Engineer: The target is a BolA family transcriptional regulator from Alphaproteobacteria.

Target sequence: MTVKKNIEKKLNNQLQPTLLEVIDESALHAGHAHSRPEGETHFRVRVASSAFNDISRIAAHRMVHDIIKDELSGPIHALSLETIKP

Starting nanobody, numbered sequentially along the chain: EVQLVESGGGQVETGGSLRLSCQASGSWSSIIRIAWFRQRPGKEREFVATIILRIGFTTYGSSVKGRFTISRDNAKSTVYLQMNSLKPEDTAVYYCYAEEKNRKSWGQGTQVTVSS

Predicted starting complex, target first:
Amino acid sequence: MTVKKNIEKKLNNQLQPTLLEVIDESALHAGHAHSRPEGETHFRVRVASSAFNDISRIAAHRMVHDIIKDELSGPIHALSLETIKP
Amino acid sequence: EVQLVESGGGQVETGGSLRLSCQASGSWSSIIRIAWFRQRPGKEREFVATIILRIGFTTYGSSVKGRFTISRDNAKSTVYLQMNSLKPEDTAVYYCYAEEKNRKSWGQGTQVTVSS
């Protein structure tokens, strides 16, 4: 299962989002020191969930980072994250 | 439709402890988060604590952080609020709140009174 698919599966299962976009942007960074030929090192994530209601943006970001910590500590070098209150 | 029933309120002296319970009926698995809110006399309802049911992630309002703990028991479809080191300022009606993807549900409220 790809890194993208793992992220999508975890976020869908854990946050039941009304919006989820997971974009592998590694092609924009090809040839950089932290890139791999296979890609899947740079991601943009937009996620809308009521799980983010009544908490700060910083707490919402921590929540997402905890959910996908394996991907962040492994293949991902950069994450652009947008958490949205529905 | 999820229905919420709070229990565990009552009177306690300053420095004491209470544990509130919020039992959900209906579809427990459809609930994204459960939260506690409270309404102090003459004040608007304010956020106290929340738990994201599938992951156990918790967050607290600043006035209760370090004194209150929210937790869950999935087998009993129940969320708890352990309230320690209670102060007169914690006197309020405490409401359980559940948020599903497209539905919001409130409990009836339970009174907590902290005497000096």
């Amino acid at each position: 299962m790809t890194v993208k698919k793992n992220i999508e599966k975890k976020l869908n299962n854990q946050l039941q989002p009304t919006l989820l976009e997971v974009i592998d942007e590694s092609a924009l960074h090809a040839g950089h020191a932290h890139s791999r030929p296979e890609g899947e090192t740079h991601f943009r994530v937009r996620v809308a969930s009521s799980a983010f209601n009544d908490i700060s943006r910083i707490a919402a970001h921590r929540m997402v980072h905890d959910i996908i910590k394996d991907e962040l500590s492994g293949p991902i070098h950069a994450l652009s994250l947008e958490t949205i209150k529905p | 439709e999820v229905q919420l029933v709070e229990s565990g309120g009552g009177q306690v002296e300053t420095g004491g402890s209470l544990r509130l319970s919020c039992q959900a009926s209906g579809s427990w698995s459809s609930i994204i988060r459960i939260a506690w809110f409270r309404q102090r006399p003459g004040k608007e309802r304010e956020f106290v604590a929340t738990i994201i049911l599938r992951i156990g992630f918790t967050t607290y309002g600043s006035s209760v952080k370090g004194r209150f703990t929210i937790s869950r028991d999935n087998a009993k479809s129940t969320v708890y609020l352990q309230m320690n080191s209670l102060k007169p300022e914690d006197t309020a009606v405490y409401y359980c709140y559940a948020e599903e993807k497209n539905r919001k549900s409130w409990g009836q409220g339970t009174q907590v009174t902290v005497s000096s």

Analyst: All structures and outcomes here are computed predictions, untested by experiment.

Engineer: What happens with R33Q in the binder's CDR1 and R54V in CDR2?

Analyst: Predicted affinity is much lower. Binder R33 originally forms a salt bridge with target D54 and a hydrogen bond to the S50 backbone, while binder R54 bonds to the backbone of target N13. The variant cannot be placed reliably on the target. Glutamine lacks the charge and valine the hydrogen-bonding side chain, so either loss could be responsible.

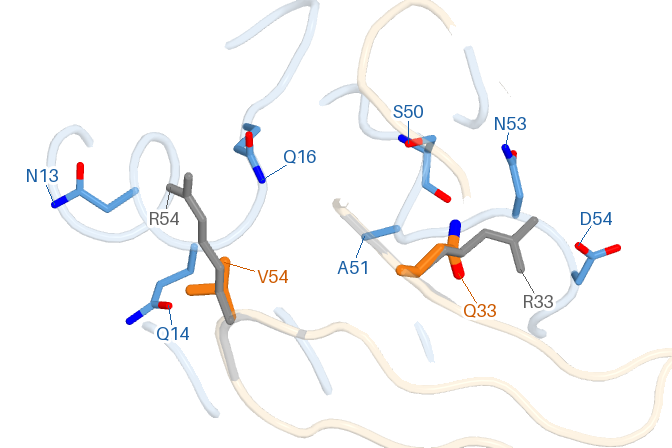
R33Q and R54V are overlaid on the parent pose near target N13, S50 and D54, with old side chains gray, new ones orange and target residues blue. Throughout, dashed lines are the polar contacts of just the one model drawn; the text counts only contacts that most of the models share.

Engineer: What about E99R and E100R in CDR3?

Analyst: The pair is expected to reduce affinity sharply. Binder E99 lies against target S50 and hydrogen-bonds to N53, while binder E100 only grazes that serine. No dependable pose emerges for the variant. Two charge reversals with longer side chains plausibly disrupt this polar patch.

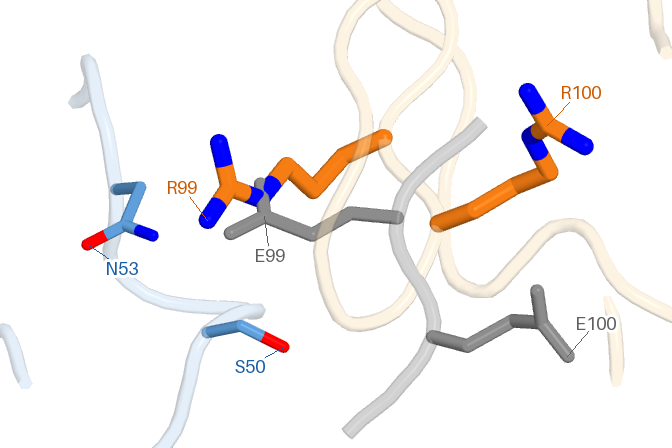
E99R and E100R are shown beside target S50 and N53.

Engineer: How does I55L in CDR2 fare with N102Y in CDR3?

Analyst: Predicted affinity is higher, and this variant becomes the parent sequence. Binder L55 meets the same target residues as the isoleucine, Q14, M63 and I67, keeping a hydrophobic group on a largely nonpolar helical surface. Binder N102 has no consistent partner, whereas tyrosine reaches target T18. The ring's added packing may explain the gain, though leucine's shape could also contribute.

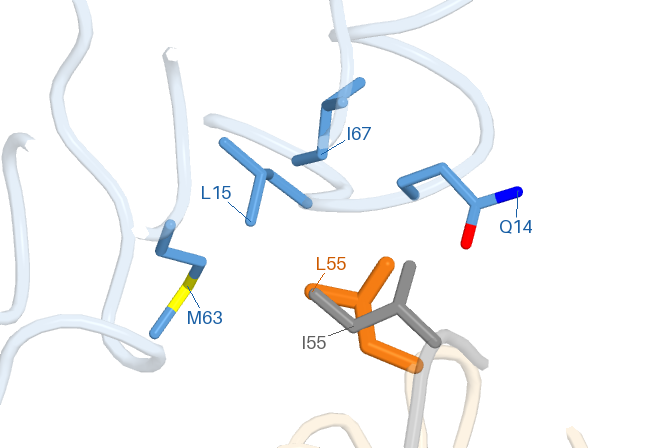
I55L is shown among target Q14, L15, M63 and I67.

Engineer: What comes of I32Q, T59F and Y102L, one in each CDR?

Analyst: Together they are predicted to be strongly deleterious. In the parent sequence, binder I32 rests on target Q16 and A51, binder T59 on target I55, and binder Y102 on target T18. The variant's placement is uncertain. A polar glutamine may suit the alanine contact poorly, but the three effects cannot be separated.

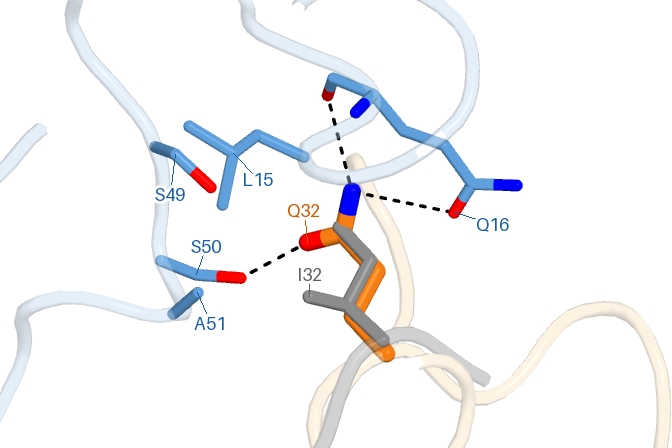
I32Q is shown near target L15, Q16, S50 and A51.

Engineer: And I32F with Y102N?

Analyst: Predicted affinity is lower. Binder F32 keeps target Q16 and A51 and adds L15, but the return to asparagine gives up target T18. Elsewhere, binder R33 loses target N53 and binder R54 loses target Q16, although other contacts appear, including a hydrogen bond from binder E99 to target S50. The larger ring may shift the interface, or the missing tyrosine may account for the decline.

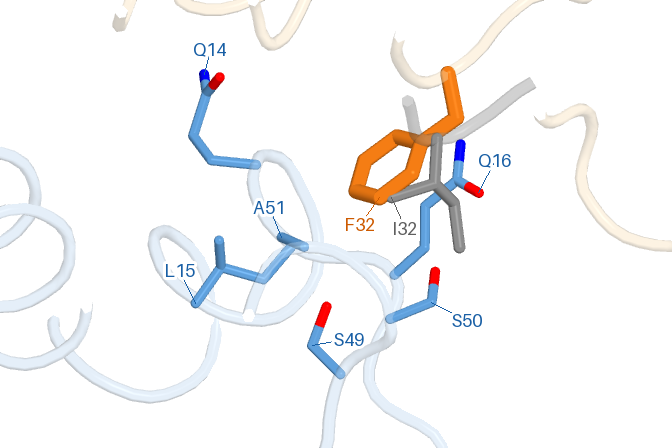
I32F is shown beside target L15, Q16 and A51.

Engineer: What do S29R in CDR1 and E100D do?

Analyst: They are predicted to be neutral, so the parent sequence stays. Binder position 29 only skims target Q16 with either side chain. Binder D100 gains a hydrogen bond to target S50 through its backbone, where glutamate makes marginal contact. Both side chains seem peripheral, which may explain the tolerance.

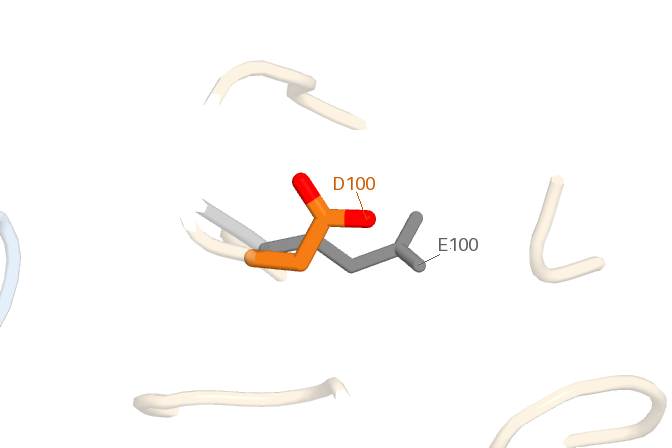
E100D is shown with no target residue close enough to draw.

Engineer: How about S30R in CDR1 with K101H in CDR3?

Analyst: This variant is expected to reduce affinity greatly. Binder position 30 remains at the fringe of target Q16, and histidine touches target T18 as lysine does. Binder R33 loses its bond to the target N53 backbone, while binder R54 gains one to target Q16. These modest changes do not explain so large a drop.

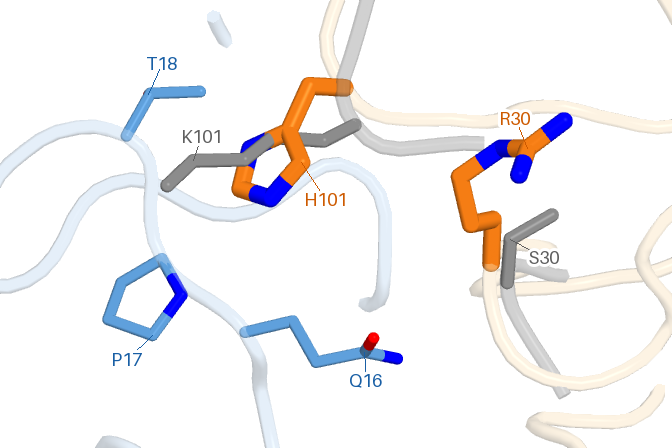
K101H and S30R are shown with target Q16, P17 and T18.

Engineer: What is the prediction for S30N, R33T and L55E?

Analyst: Predicted affinity falls steeply, and the complex has no reliable arrangement. Binder S30 has little contact to lose, but threonine cannot reproduce arginine's salt bridge to target D54 and is probably too short for its bonds to the S50 and N53 backbones. Glutamate also puts a charge where leucine meets target M63 and I67, and burying charge against nonpolar groups is usually costly.

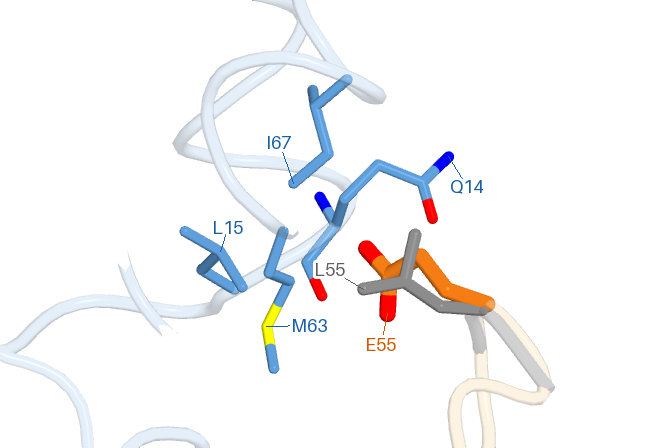
L55E is overlaid on the parent pose near target Q14, L15, M63 and I67.

Engineer: Suppose the mutations are L55V and E99S?

Analyst: That combination is predicted to be highly deleterious. Binder V55 retains target Q14 and I67 but no longer reaches M63. Binder S99 loses the hydrogen bond to target N53 and hardly meets S50. Both side chains are shorter, suggesting that reach matters at one or both sites.

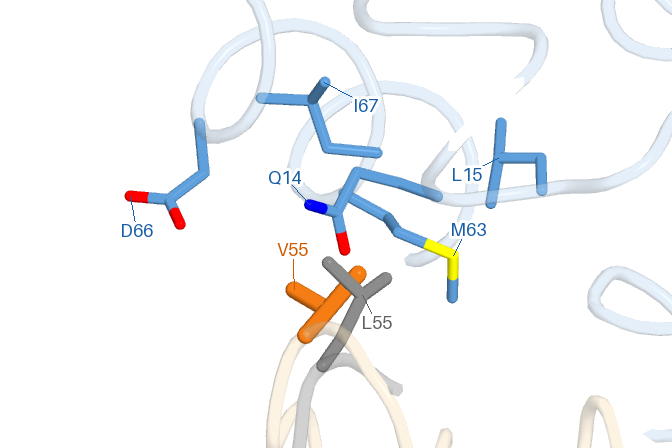
L55V is shown with target Q14, M63 and I67.

Engineer: What about L55Y and F57L in CDR2, along with Y102S?

Analyst: Predicted affinity is far lower. Binder Y55 keeps target M63 and I67 and adds hydrogen bonds to D66 and, through its backbone, Q14. However, binder L57 trades phenylalanine's contacts with target A59 and M63 for target I55. Binder S102 loses target T18, and binder R33 loses its bond to the target N53 backbone. Removing two aromatic rings may outweigh the new bonds, so the tyrosine cannot be judged alone.

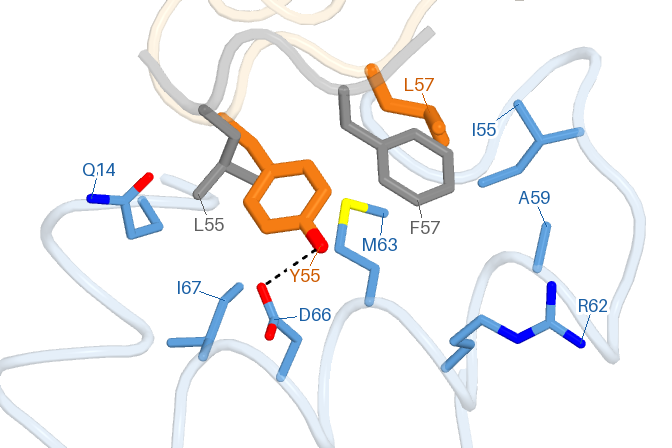
L55Y and F57L are shown against target Q14, I55, A59, M63, D66 and I67.

Engineer: How do L55T and E99Q compare with the parent sequence?

Analyst: They are expected to reduce affinity substantially, and the variant has no trustworthy pose. Threonine offers less nonpolar surface than leucine to target M63 and I67. Glutamine could in principle still bond to target N53, but it lacks glutamate's charge. Either difference may matter.

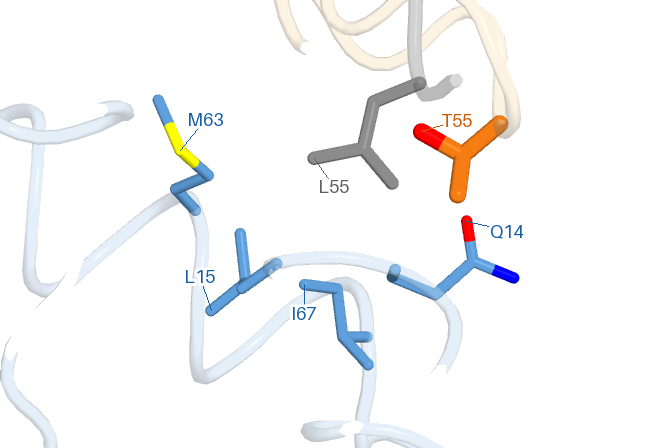
L55T is shown near target Q14, L15, M63 and I67.

Engineer: What follows from R54L and E99L?

Analyst: A large reduction in affinity is predicted. Leucine's side chain can replace neither the bond from binder R54 to the target N13 backbone nor that from binder E99 to target N53. The new contacts are unresolved, but hydrocarbon seems a poor match for at least one of these polar sites.

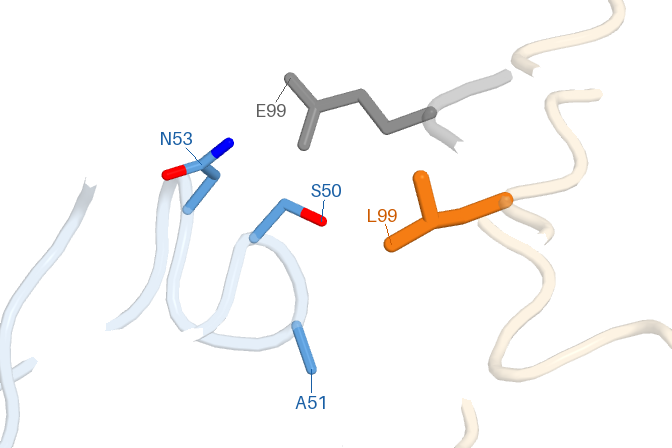
E99L is shown beside target S50, A51 and N53.

Engineer: And R54G, E99Y and E100H together?

Analyst: The set is predicted to be severely deleterious, leaving no clear binding geometry. Glycine removes the binder side chain that reaches target N13 and Q16, and tyrosine puts a bulky ring where glutamate meets target S50 and N53. Binder E100 has little contact, so its mutation seems the less likely cause.

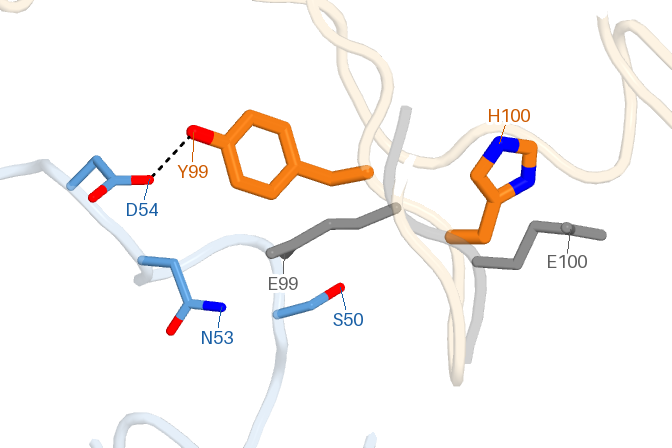
E99Y and E100H are shown with target S50, N53 and D54.

Engineer: What happens with I52V in CDR2 and K101R?

Analyst: These mutations are expected to enhance affinity, and both enter the parent sequence. The smaller binder V52 keeps target A51 but loses M63 in this model. Binder R101 retains lysine's contact with target T18, lies along Q16 and bonds to its backbone. Binder I32 and E99 also gain interactions with target S50. Arginine's broad, hydrogen-donating tip is a plausible source of the benefit, though its effect is not isolated.

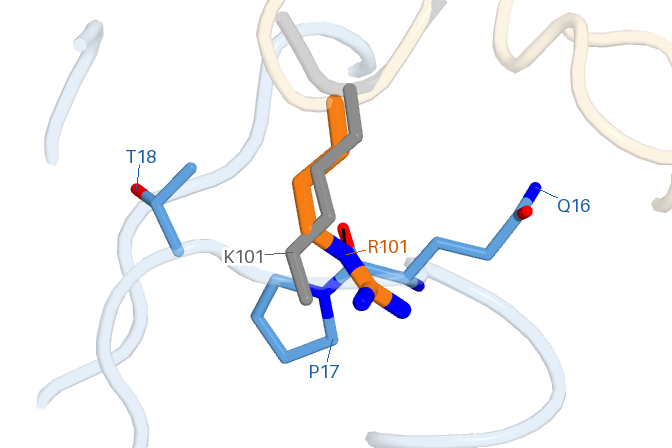
K101R is shown alongside target Q16, P17 and T18.

Engineer: What about F57W, T59F and E100S?

Analyst: Predicted affinity is higher, and all three are carried forward. Binder W57 spans target R62, M63 and D66, where phenylalanine meets A59 and M63. Binder F59 keeps threonine's contact with target I55 and adds target A59 and M63. The larger rings appear to cover this helix more fully, while binder S100 stays marginal. Binder R101 gains target P17, and binder E99 loses its bond to target S50. T59F also appears in the earlier variant with I32Q and Y102L, so that loss probably reflects its companions or context.

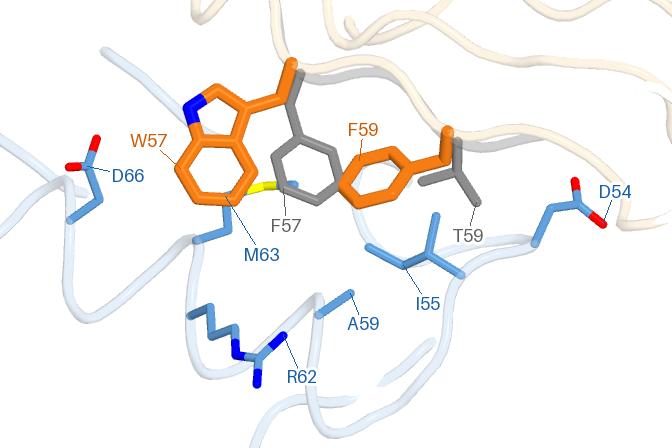
F57W and T59F are shown against target I55, A59, R62, M63 and D66.

Engineer: How does R33Y with S100N fare?

Analyst: Predicted affinity is much lower, and neither mutation is kept. The variant has no well-defined position on the target. Tyrosine lacks the charge to pair with target D54 and the multiple donors that arginine offers the S50 and N53 backbones. Since binder S100 scarcely contacts the target, R33Y is the likelier cause.

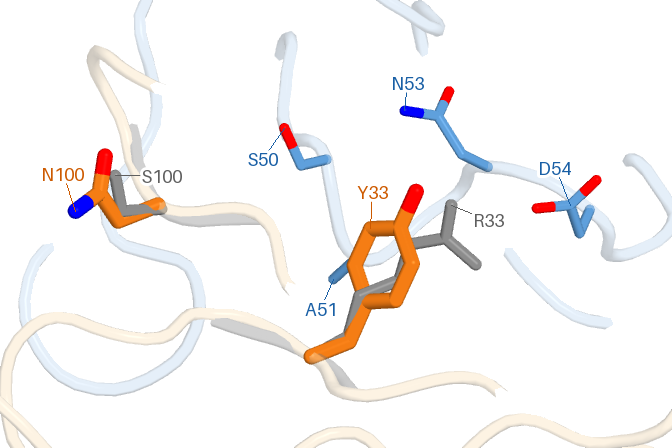
R33Y and S100N are overlaid on the parent pose near target S50, N53 and D54.

Engineer: Which design comes out best overall?

Analyst: The one carrying I52V, I55L, F57W, T59F, E100S, K101R and N102Y. Its predicted affinity is far higher than the starting nanobody's, and its interface is modelled with confidence.

Final sequence: EVQLVESGGGQVETGGSLRLSCQASGSWSSIIRIAWFRQRPGKEREFVATIVLRLGWTFYGSSVKGRFTISRDNAKSTVYLQMNSLKPEDTAVYYCYAESRYRKSWGQGTQVTVSS

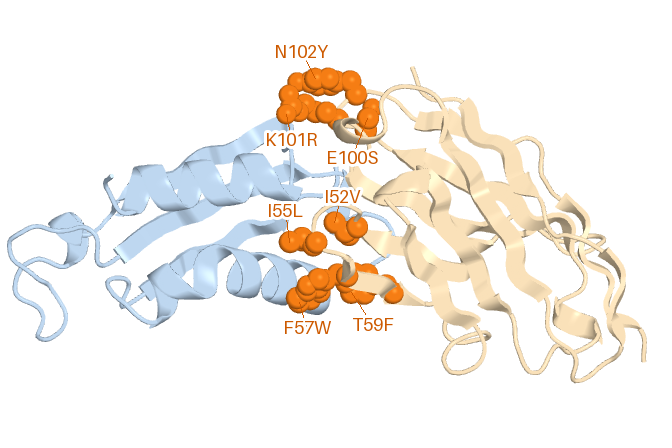
The final complex is shown with the target pale blue, the binder pale orange and side chains that differ from the start as orange spheres.

Engineer: What does this target want from a binder?

Analyst: The predictions favor hydrophobic coverage of the helix around target M63. That means leucine at binder 55 and large aromatics at 57 and 59, with binder V52 touching target A51 and, in the final model, M63. Nearby, binder I32 supplies an aliphatic contact with target Q16, S50 and A51.

Around that patch, they favor long polar side chains: binder R33 for target D54 and the neighboring backbone, binder E99 for target N53, and binder R54 for the target N13 backbone. Binder R101 and Y102 suit the target loop from Q16 to T18, while binder positions 29 and 100 appear more tolerant.

The predictions argue against replacing binder R33, R54 or E99, shortening L55 or making it polar, and giving up I32 or Y102. Because every variant combines mutations, these preferences for individual positions remain inferences.